Side-chain edits in a minibinder against ribonuclease VapC

A leucine on a helix of ribonuclease VapC marks the site considered here, with aromatic, polar and charged residues around it. The binder is a 67-residue miniprotein with two helices. All structures and effects are predictions, and none rests on a binding measurement.

Target sequence: MNVVDSSAWLEYFADGSNADFFSAAVENTEDLVVPVITLYEVFKRVLQQRDENAAMQAVALMQQGQVVELSAALALSAAQLSHELKLPMADSLILATARRYGATLWTQDNDFEGIEGVRYITKG

Starting binder: HLTPEQIQELQEILNEKFAALFAMKSLLVDKPGLLSSAEEYERFRQEFKKVLRELLATLKIILKADA

In silico complex, binder last:
Amino acid sequence: MNVVDSSAWLEYFADGSNADFFSAAVENTEDLVVPVITLYEVFKRVLQQRDENAAMQAVALMQQGQVVELSAALALSAAQLSHELKLPMADSLILATARRYGATLWTQDNDFEGIEGVRYITKG
Amino acid sequence: HLTPEQIQELQEILNEKFAALFAMKSLLVDKPGLLSSAEEYERFRQEFKKVLRELLATLKIILKADA
Repeated sequence: MNVVDSSAWLEYFADGSNADFFSAAVENTEDLVVPVITLYEVFKRVLQQRDENAAMQAVALMQQGQVVELSAALALSAAQLSHELKLPMADSLILATARRYGATLWTQDNDFEGIEGVRYITKG
Repeated sequence: HLTPEQIQELQEILNEKFAALFAMKSLLVDKPGLLSSAEEYERFRQEFKKVLRELLATLKIILKADA
């Protein structure tokens, strides 16, 4: 199982230097778990950079994975991770979702560097 | 450089491929019993992955184009 954070999705869609690193997780939709917060973050960013049509297309492709809604239990788990690991709210929600599903988290966000269960690559 | 007309053509192609992708996913996930054999299921699953890669490649082209 794989979780891709918003930084990695945006790098993949931009076809940036690290896009190939993320391609195995993004393109294997059978094992892809999508925290709902990543839909929000990617949609908002593509909407700002392009338009609504492009943003809708990006999130439609993300939704080929298993979208995970934000439950109360998940929110409380994320809050504990945020406190323990000093993560921003969105990052803690993404990590909590990954751990609930036993998934590897793929990212280029250095907030996740060194955290167990995370595959981190430095921005190019 | 892509013209606005070329970008619109790619978007129409993308929409058609999305319709095909969603139909294939519905068959693979919701109604796999409609496929006649395990071999047919696996071939259809590989075709789904191929179409997904084509969609991702097309979307990257659209997202890289400047208006």

Each variant is made from, and compared with, the parent sequence, meaning the best design up to that point. Edits always refer to binder residues.

The first variant carries L52Y and A65Q, both in helix 2. The starting binder has no reliable placement on the target, so the old residues have no assignable contacts. Modelled in complex with the target, the variant is seemingly a far stronger binder, and it becomes the parent sequence. Y52 hydrogen-bonds to the backbone of target V26 and L61 and lies against E27, T29, L61 and Q64, while Q65 only grazes target R50. The tyrosine's ring and hydroxyl plausibly help settle a loose interface, though the two edits are not separated.

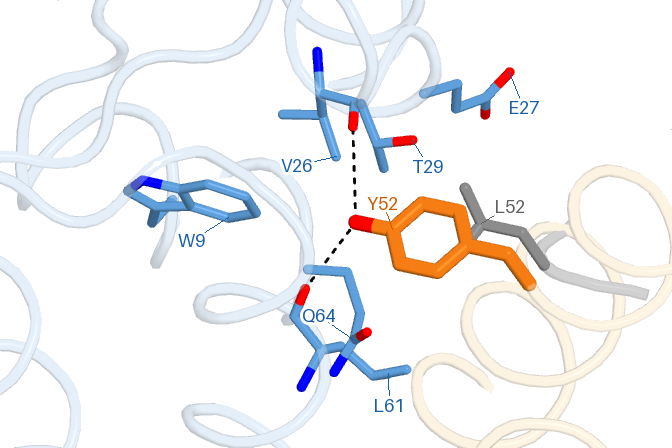
L52Y, with the old side chain in gray, the new one in orange, and target residues including V26, L61 and Q64 in blue. These views use one predicted model apiece and draw its polar contacts as dashes; only those that persist from model to model count as bonds in the text.

Q11N and F18D in helix 1 come together with K49Y and Y52I in helix 2. Q11 hydrogen-bonds to target N53 and Q57, F18 covers target Q57, A60 and L61, K49 pairs with target E30, and Y52 bridges target V26 and L61. One would expect this variant to bind far more weakly than the parent sequence, which is kept. No dependable complex emerges. Lost polar bonds and a charge facing a nonpolar patch could all contribute.

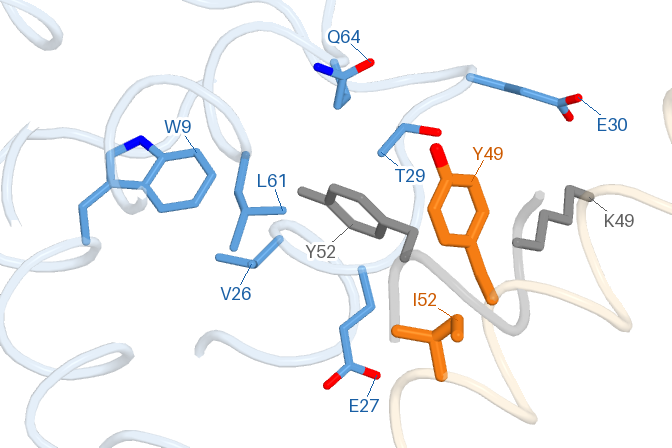
Y52I and K49Y laid onto the parent's pose, near target V26, E30 and L61.

Y52N alone puts a short amide in place of the ring that reaches target V26 and L61. The change is predicted to hurt binding greatly and is dropped. The binder has no settled position, which suggests that this parent sequence depends on the tyrosine's reach and packing.

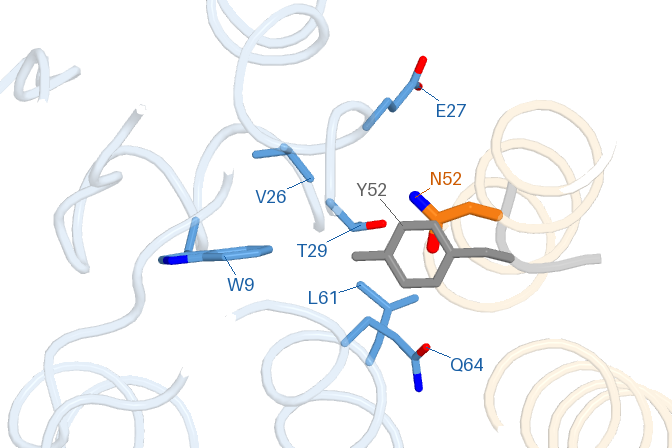
Y52N among target V26, E27, T29, L61 and Q64.

The next variant combines Y52K, R53P and L55Q in helix 2 with D66M in the terminal loop. Y52 bonds to the target backbone, R53 brushes target E27, L55 rests on target L61, and D66 on target R50. With these edits, the binder ends up binding far worse in the model, so none is kept. It cannot be placed with confidence. Beyond the loss of the tyrosine, proline may distort the helix.

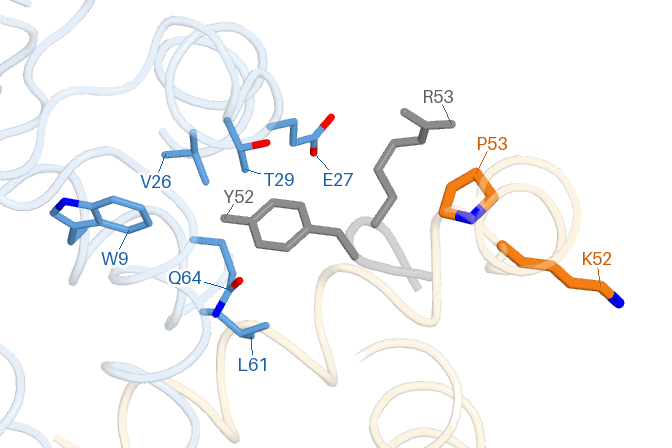
Y52K and R53P laid onto the parent's pose, near target V26, E27 and L61.

L21Y in helix 1 and D66N in the loop replace residues that touch target Q64 and R50, respectively. The pair probably impairs binding, by the prediction, and the parent sequence stands. Both contacts persist, Y21 adds a hydrogen bond to target Q64, and binder R53 meets target E27. However, binder F48 leaves target Q64 and Y52 loses its bond to target V26, so the new ring may be unsettling existing contacts.

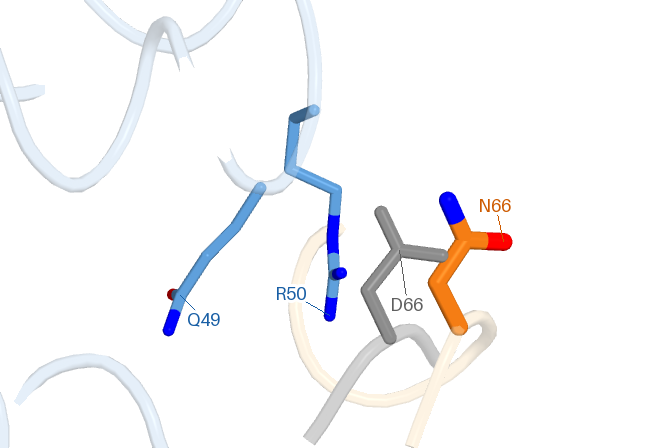
D66N beside target Q49 and R50.

F48V shrinks a helix 2 side chain that leans on target Q64. The modelled variant is seemingly a weaker binder and is set aside. V48 makes no lasting contact with the target, probably because valine is too short to span the gap.

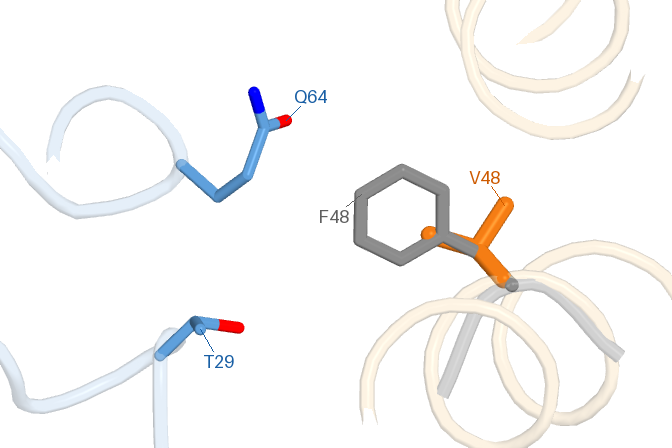
F48V with target T29 and Q64.

F18Y adds a hydroxyl to the helix 1 ring lying over target Q57, A60 and L61. One would expect this variant to bind more weakly than the parent sequence, so it is not adopted. Y18 hydrogen-bonds to the backbone of target Q57 and still touches Q57 and L61, but no longer A60. Binder K25 gains a bond to the backbone of target Q64. The new bonds may not repay the cost of stripping water from a hydroxyl at a largely nonpolar patch.

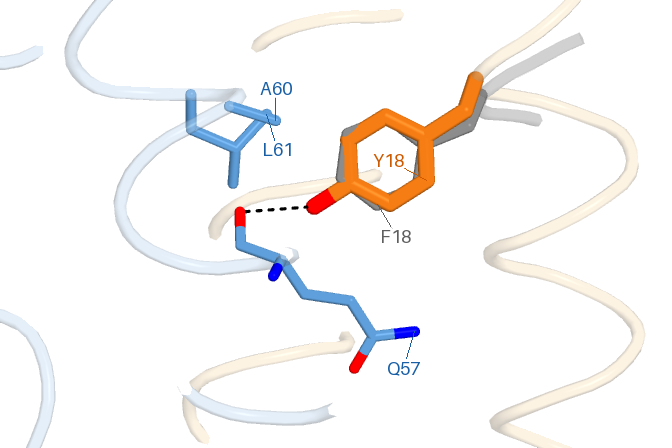
F18Y with target Q57, A60 and L61.

K25E in helix 1 and K64E in helix 2 reverse two charges. Binder K25 hydrogen-bonds to target Q64, and binder K64 forms a salt bridge with target D15. The double change is computed to hurt binding severely and is discarded. The model finds no convincing arrangement. Repulsion between binder E64 and target D15 is a plausible cause, but K25E may share the blame.

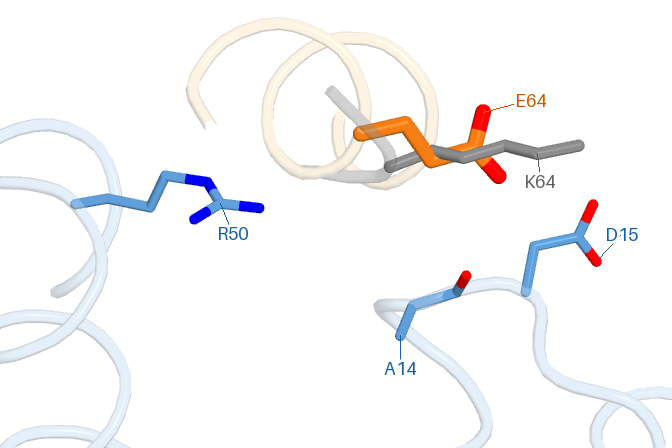
K64E near target A14, D15 and R50.

F48H and L63F alter helix 2, where F48 contacts target Q64 and L63 contacts target F13. As for this pair, the binder ends up with better predicted binding, and the variant becomes the parent sequence. H48 hydrogen-bonds to target Q64, while F63 spreads over target F13, V46 and R50 and bonds to R50 through its own backbone. Helix 1 gains contacts through L14, N15 and F22 but loses hydrogen bonds from Q11 and K25. Fuller packing by F63 is an attractive explanation, although neither edit is tested alone.

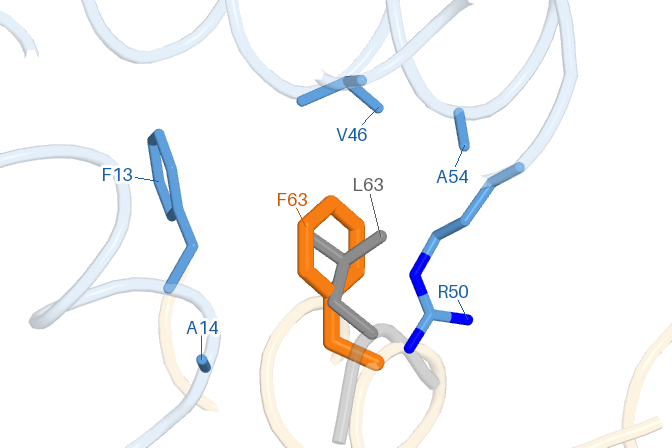
L63F among target F13, V46 and R50.

F18I puts a branched aliphatic side chain in place of the ring on target Q57, A60 and L61. According to the model it probably improves binding, and it is carried forward. I18 sits against target Q57 and A60, and binder L55 gains contact with target L61. A smaller group that remains nonpolar may let both helices seat more comfortably.

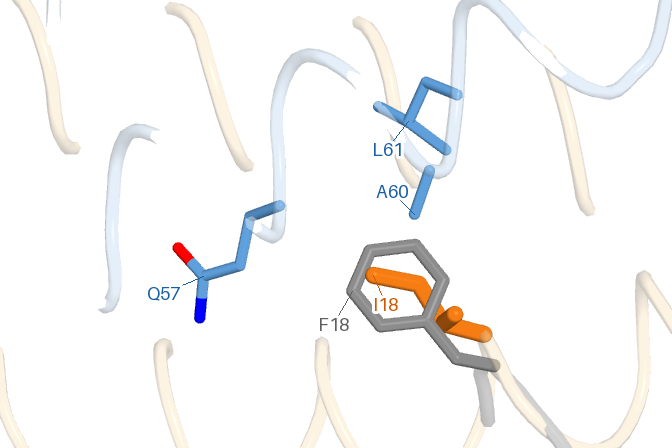
F18I with target Q57, A60 and L61.

H48F and L55A in helix 2 are joined by D66M and A67Q in the loop. H48 bonds to target Q64, L55 touches target L61, A67 touches target R50, and D66 now has no stable partner. In the modelled complex this variant is seemingly a stronger binder, and it becomes the parent sequence. F48 lies on target T29 and Q64, A55 still meets target L61, M66 rests along target R50 and D51, and Q67 only skims that arginine. Binder Y52 regains a bond to the backbone of target L61. Broader packing at binder positions 48 and 66 may help, but the credit cannot be divided.

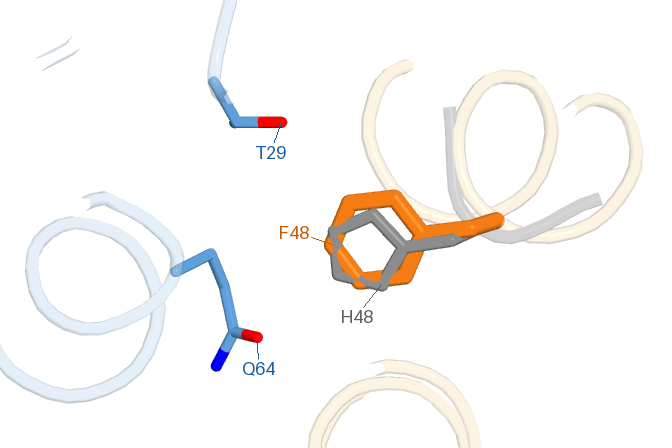
H48F with target T29 and Q64.

I18Q and M66Y replace the isoleucine that now touches target Q57, A60 and L61 and the methionine on target R50 and D51. One would expect weaker binding than with the parent sequence, which stays. Q18 hydrogen-bonds to target Q57 and Y66 to target D51, yet binder Q11 loses target Q57, and neither Q18 nor F22 holds target A60. The resemblance to F18Y suggests that polarity at position 18 is costly, though M66Y may also matter.

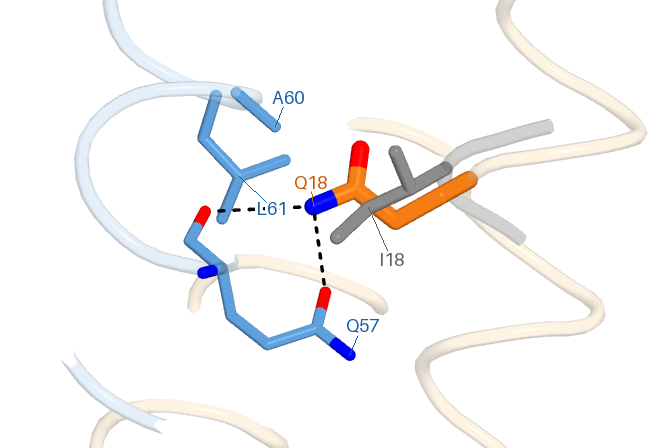
I18Q with target Q57, A60 and L61.

F22R and Y52K put a positive charge on each helix. F22 covers target A60 and Q63, while Y52 bonds to the backbone of target V26 and L61. The change is predicted to hurt binding and is not retained. R22 makes only glancing contact, K52 touches and hydrogen-bonds to target T29, and binder R45 and F48 lose packing. Flexible charged chains probably replace the two aromatic surfaces poorly.

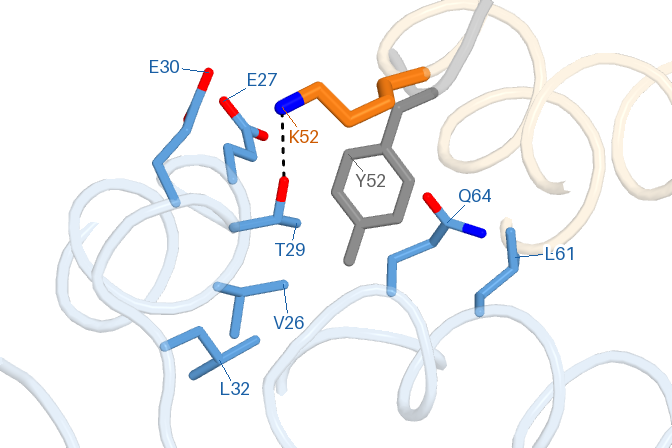
Y52K with target V26, T29, E30, L61 and Q64.

Q8E, Q11K and A23K in helix 1 accompany F48H in helix 2. Q8 and A23 have no regular target partners, Q11 contacts target Q57, and F48 contacts target T29 and Q64. With this set, the binder is computed to bind about as well as before, and the parent sequence is unchanged. E8 and K23 remain uninvolved, K11 keeps the bond from its backbone to target Q57, and H48 keeps the ring contacts while bonding to target Q64. The edits seem either to miss the interface or to preserve most of it.

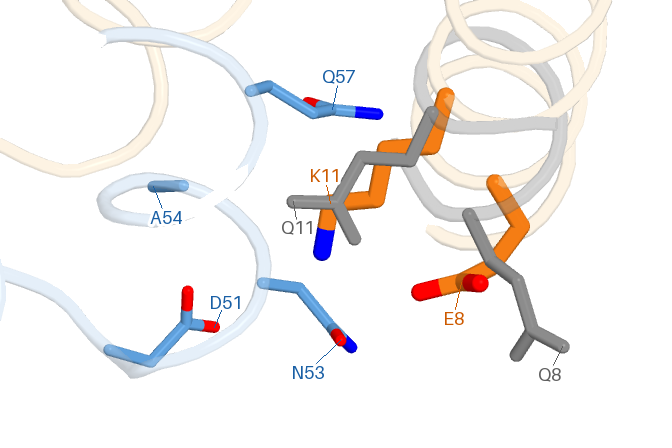
Q11K and Q8E, shown with target N53, A54 and Q57.

Y52N is made again on the current parent sequence, where the tyrosine bonds to the backbone of target V26 and L61 and lies against T29, L61 and Q64. It probably makes little difference to predicted binding, and Y52 stays. N52 only brushes target E27, T29, L61 and Q64, so its contacts do not explain the tolerance. Since the same edit was very damaging earlier, the edits adopted in between presumably let the rest of the interface hold without the tyrosine.

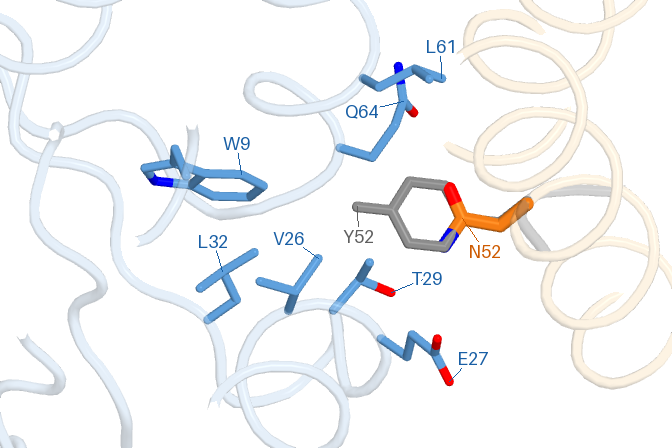
Y52N with target V26, T29, L32, L61 and Q64.

Q11N, R45S, F63D and M66H span both helices and the loop. Q11 touches target Q57, R45 forms a salt bridge with target E30, F63 covers target F13, V46 and R50, and M66 lies on target R50 and D51. The modelled variant is seemingly a weaker binder and is not kept. N11 hydrogen-bonds to target N53 and Q57, D63 and H66 make polar contacts with target R50, and S45 hardly reaches target E30, which pairs with binder K49 instead. These gains apparently fail to offset lost packing on target F13, V46 and A58, though no single edit can be blamed.

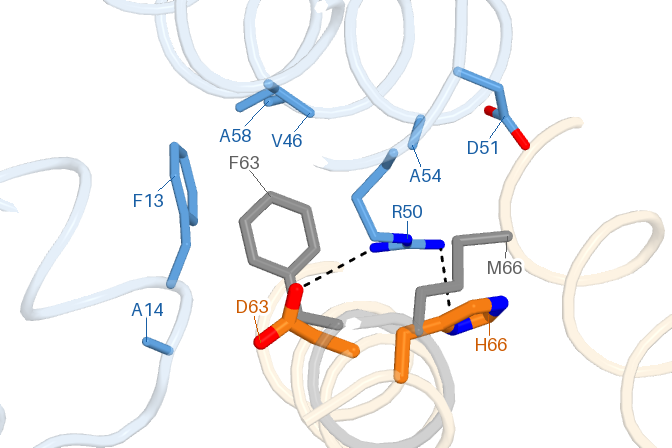
F63D and M66H with target F13, V46, R50 and D51.

The best design overall is the one produced by H48F, L55A, D66M and A67Q. It differs from the start by F18I, L52Y, L55A, L63F, A65Q, D66M and A67Q, and it is predicted to bind far better, with a confidently modelled interface.

Final binder: HLTPEQIQELQEILNEKIAALFAMKSLLVDKPGLLSSAEEYERFRQEFKKVYREALATLKIIFKQMQ

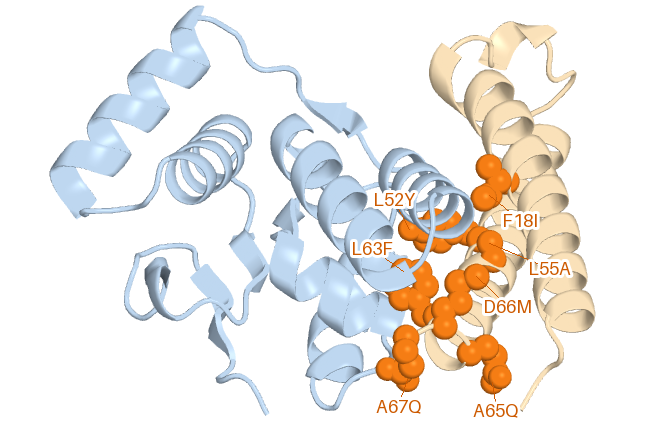
The whole final complex, with the target in pale blue, the binder in pale orange and side chains that differ from the start as orange spheres.

The predictions favor a binder that covers target L61, A60 and F13 with nonpolar side chains. On helix 1, position 18 does best with isoleucine among the residues tried, and F22 adds packing beside it. On helix 2, position 48 favors a ring, either phenylalanine or histidine, while A55, L56 and L59 gather around target L61. Tyrosine at binder position 52 ties into the target backbone and matters most when the remaining interface is less developed. Binder F63 over target F13 and V46, and M66 along target R50, belong to favored variants, though neither is tested alone.

Around this core, the favored design keeps binder R45 and K60 opposite target E30 and D15, with N15 and K25 supplying hydrogen bonds. The predictions argue against polar groups at binder position 18 and a short side chain at 48. From combined edits, they also caution against charges in place of the interface aromatics, acidic replacements for the contacting lysines, and proline within helix 2. An added hydrogen bond is generally not favored when it comes at the cost of packing.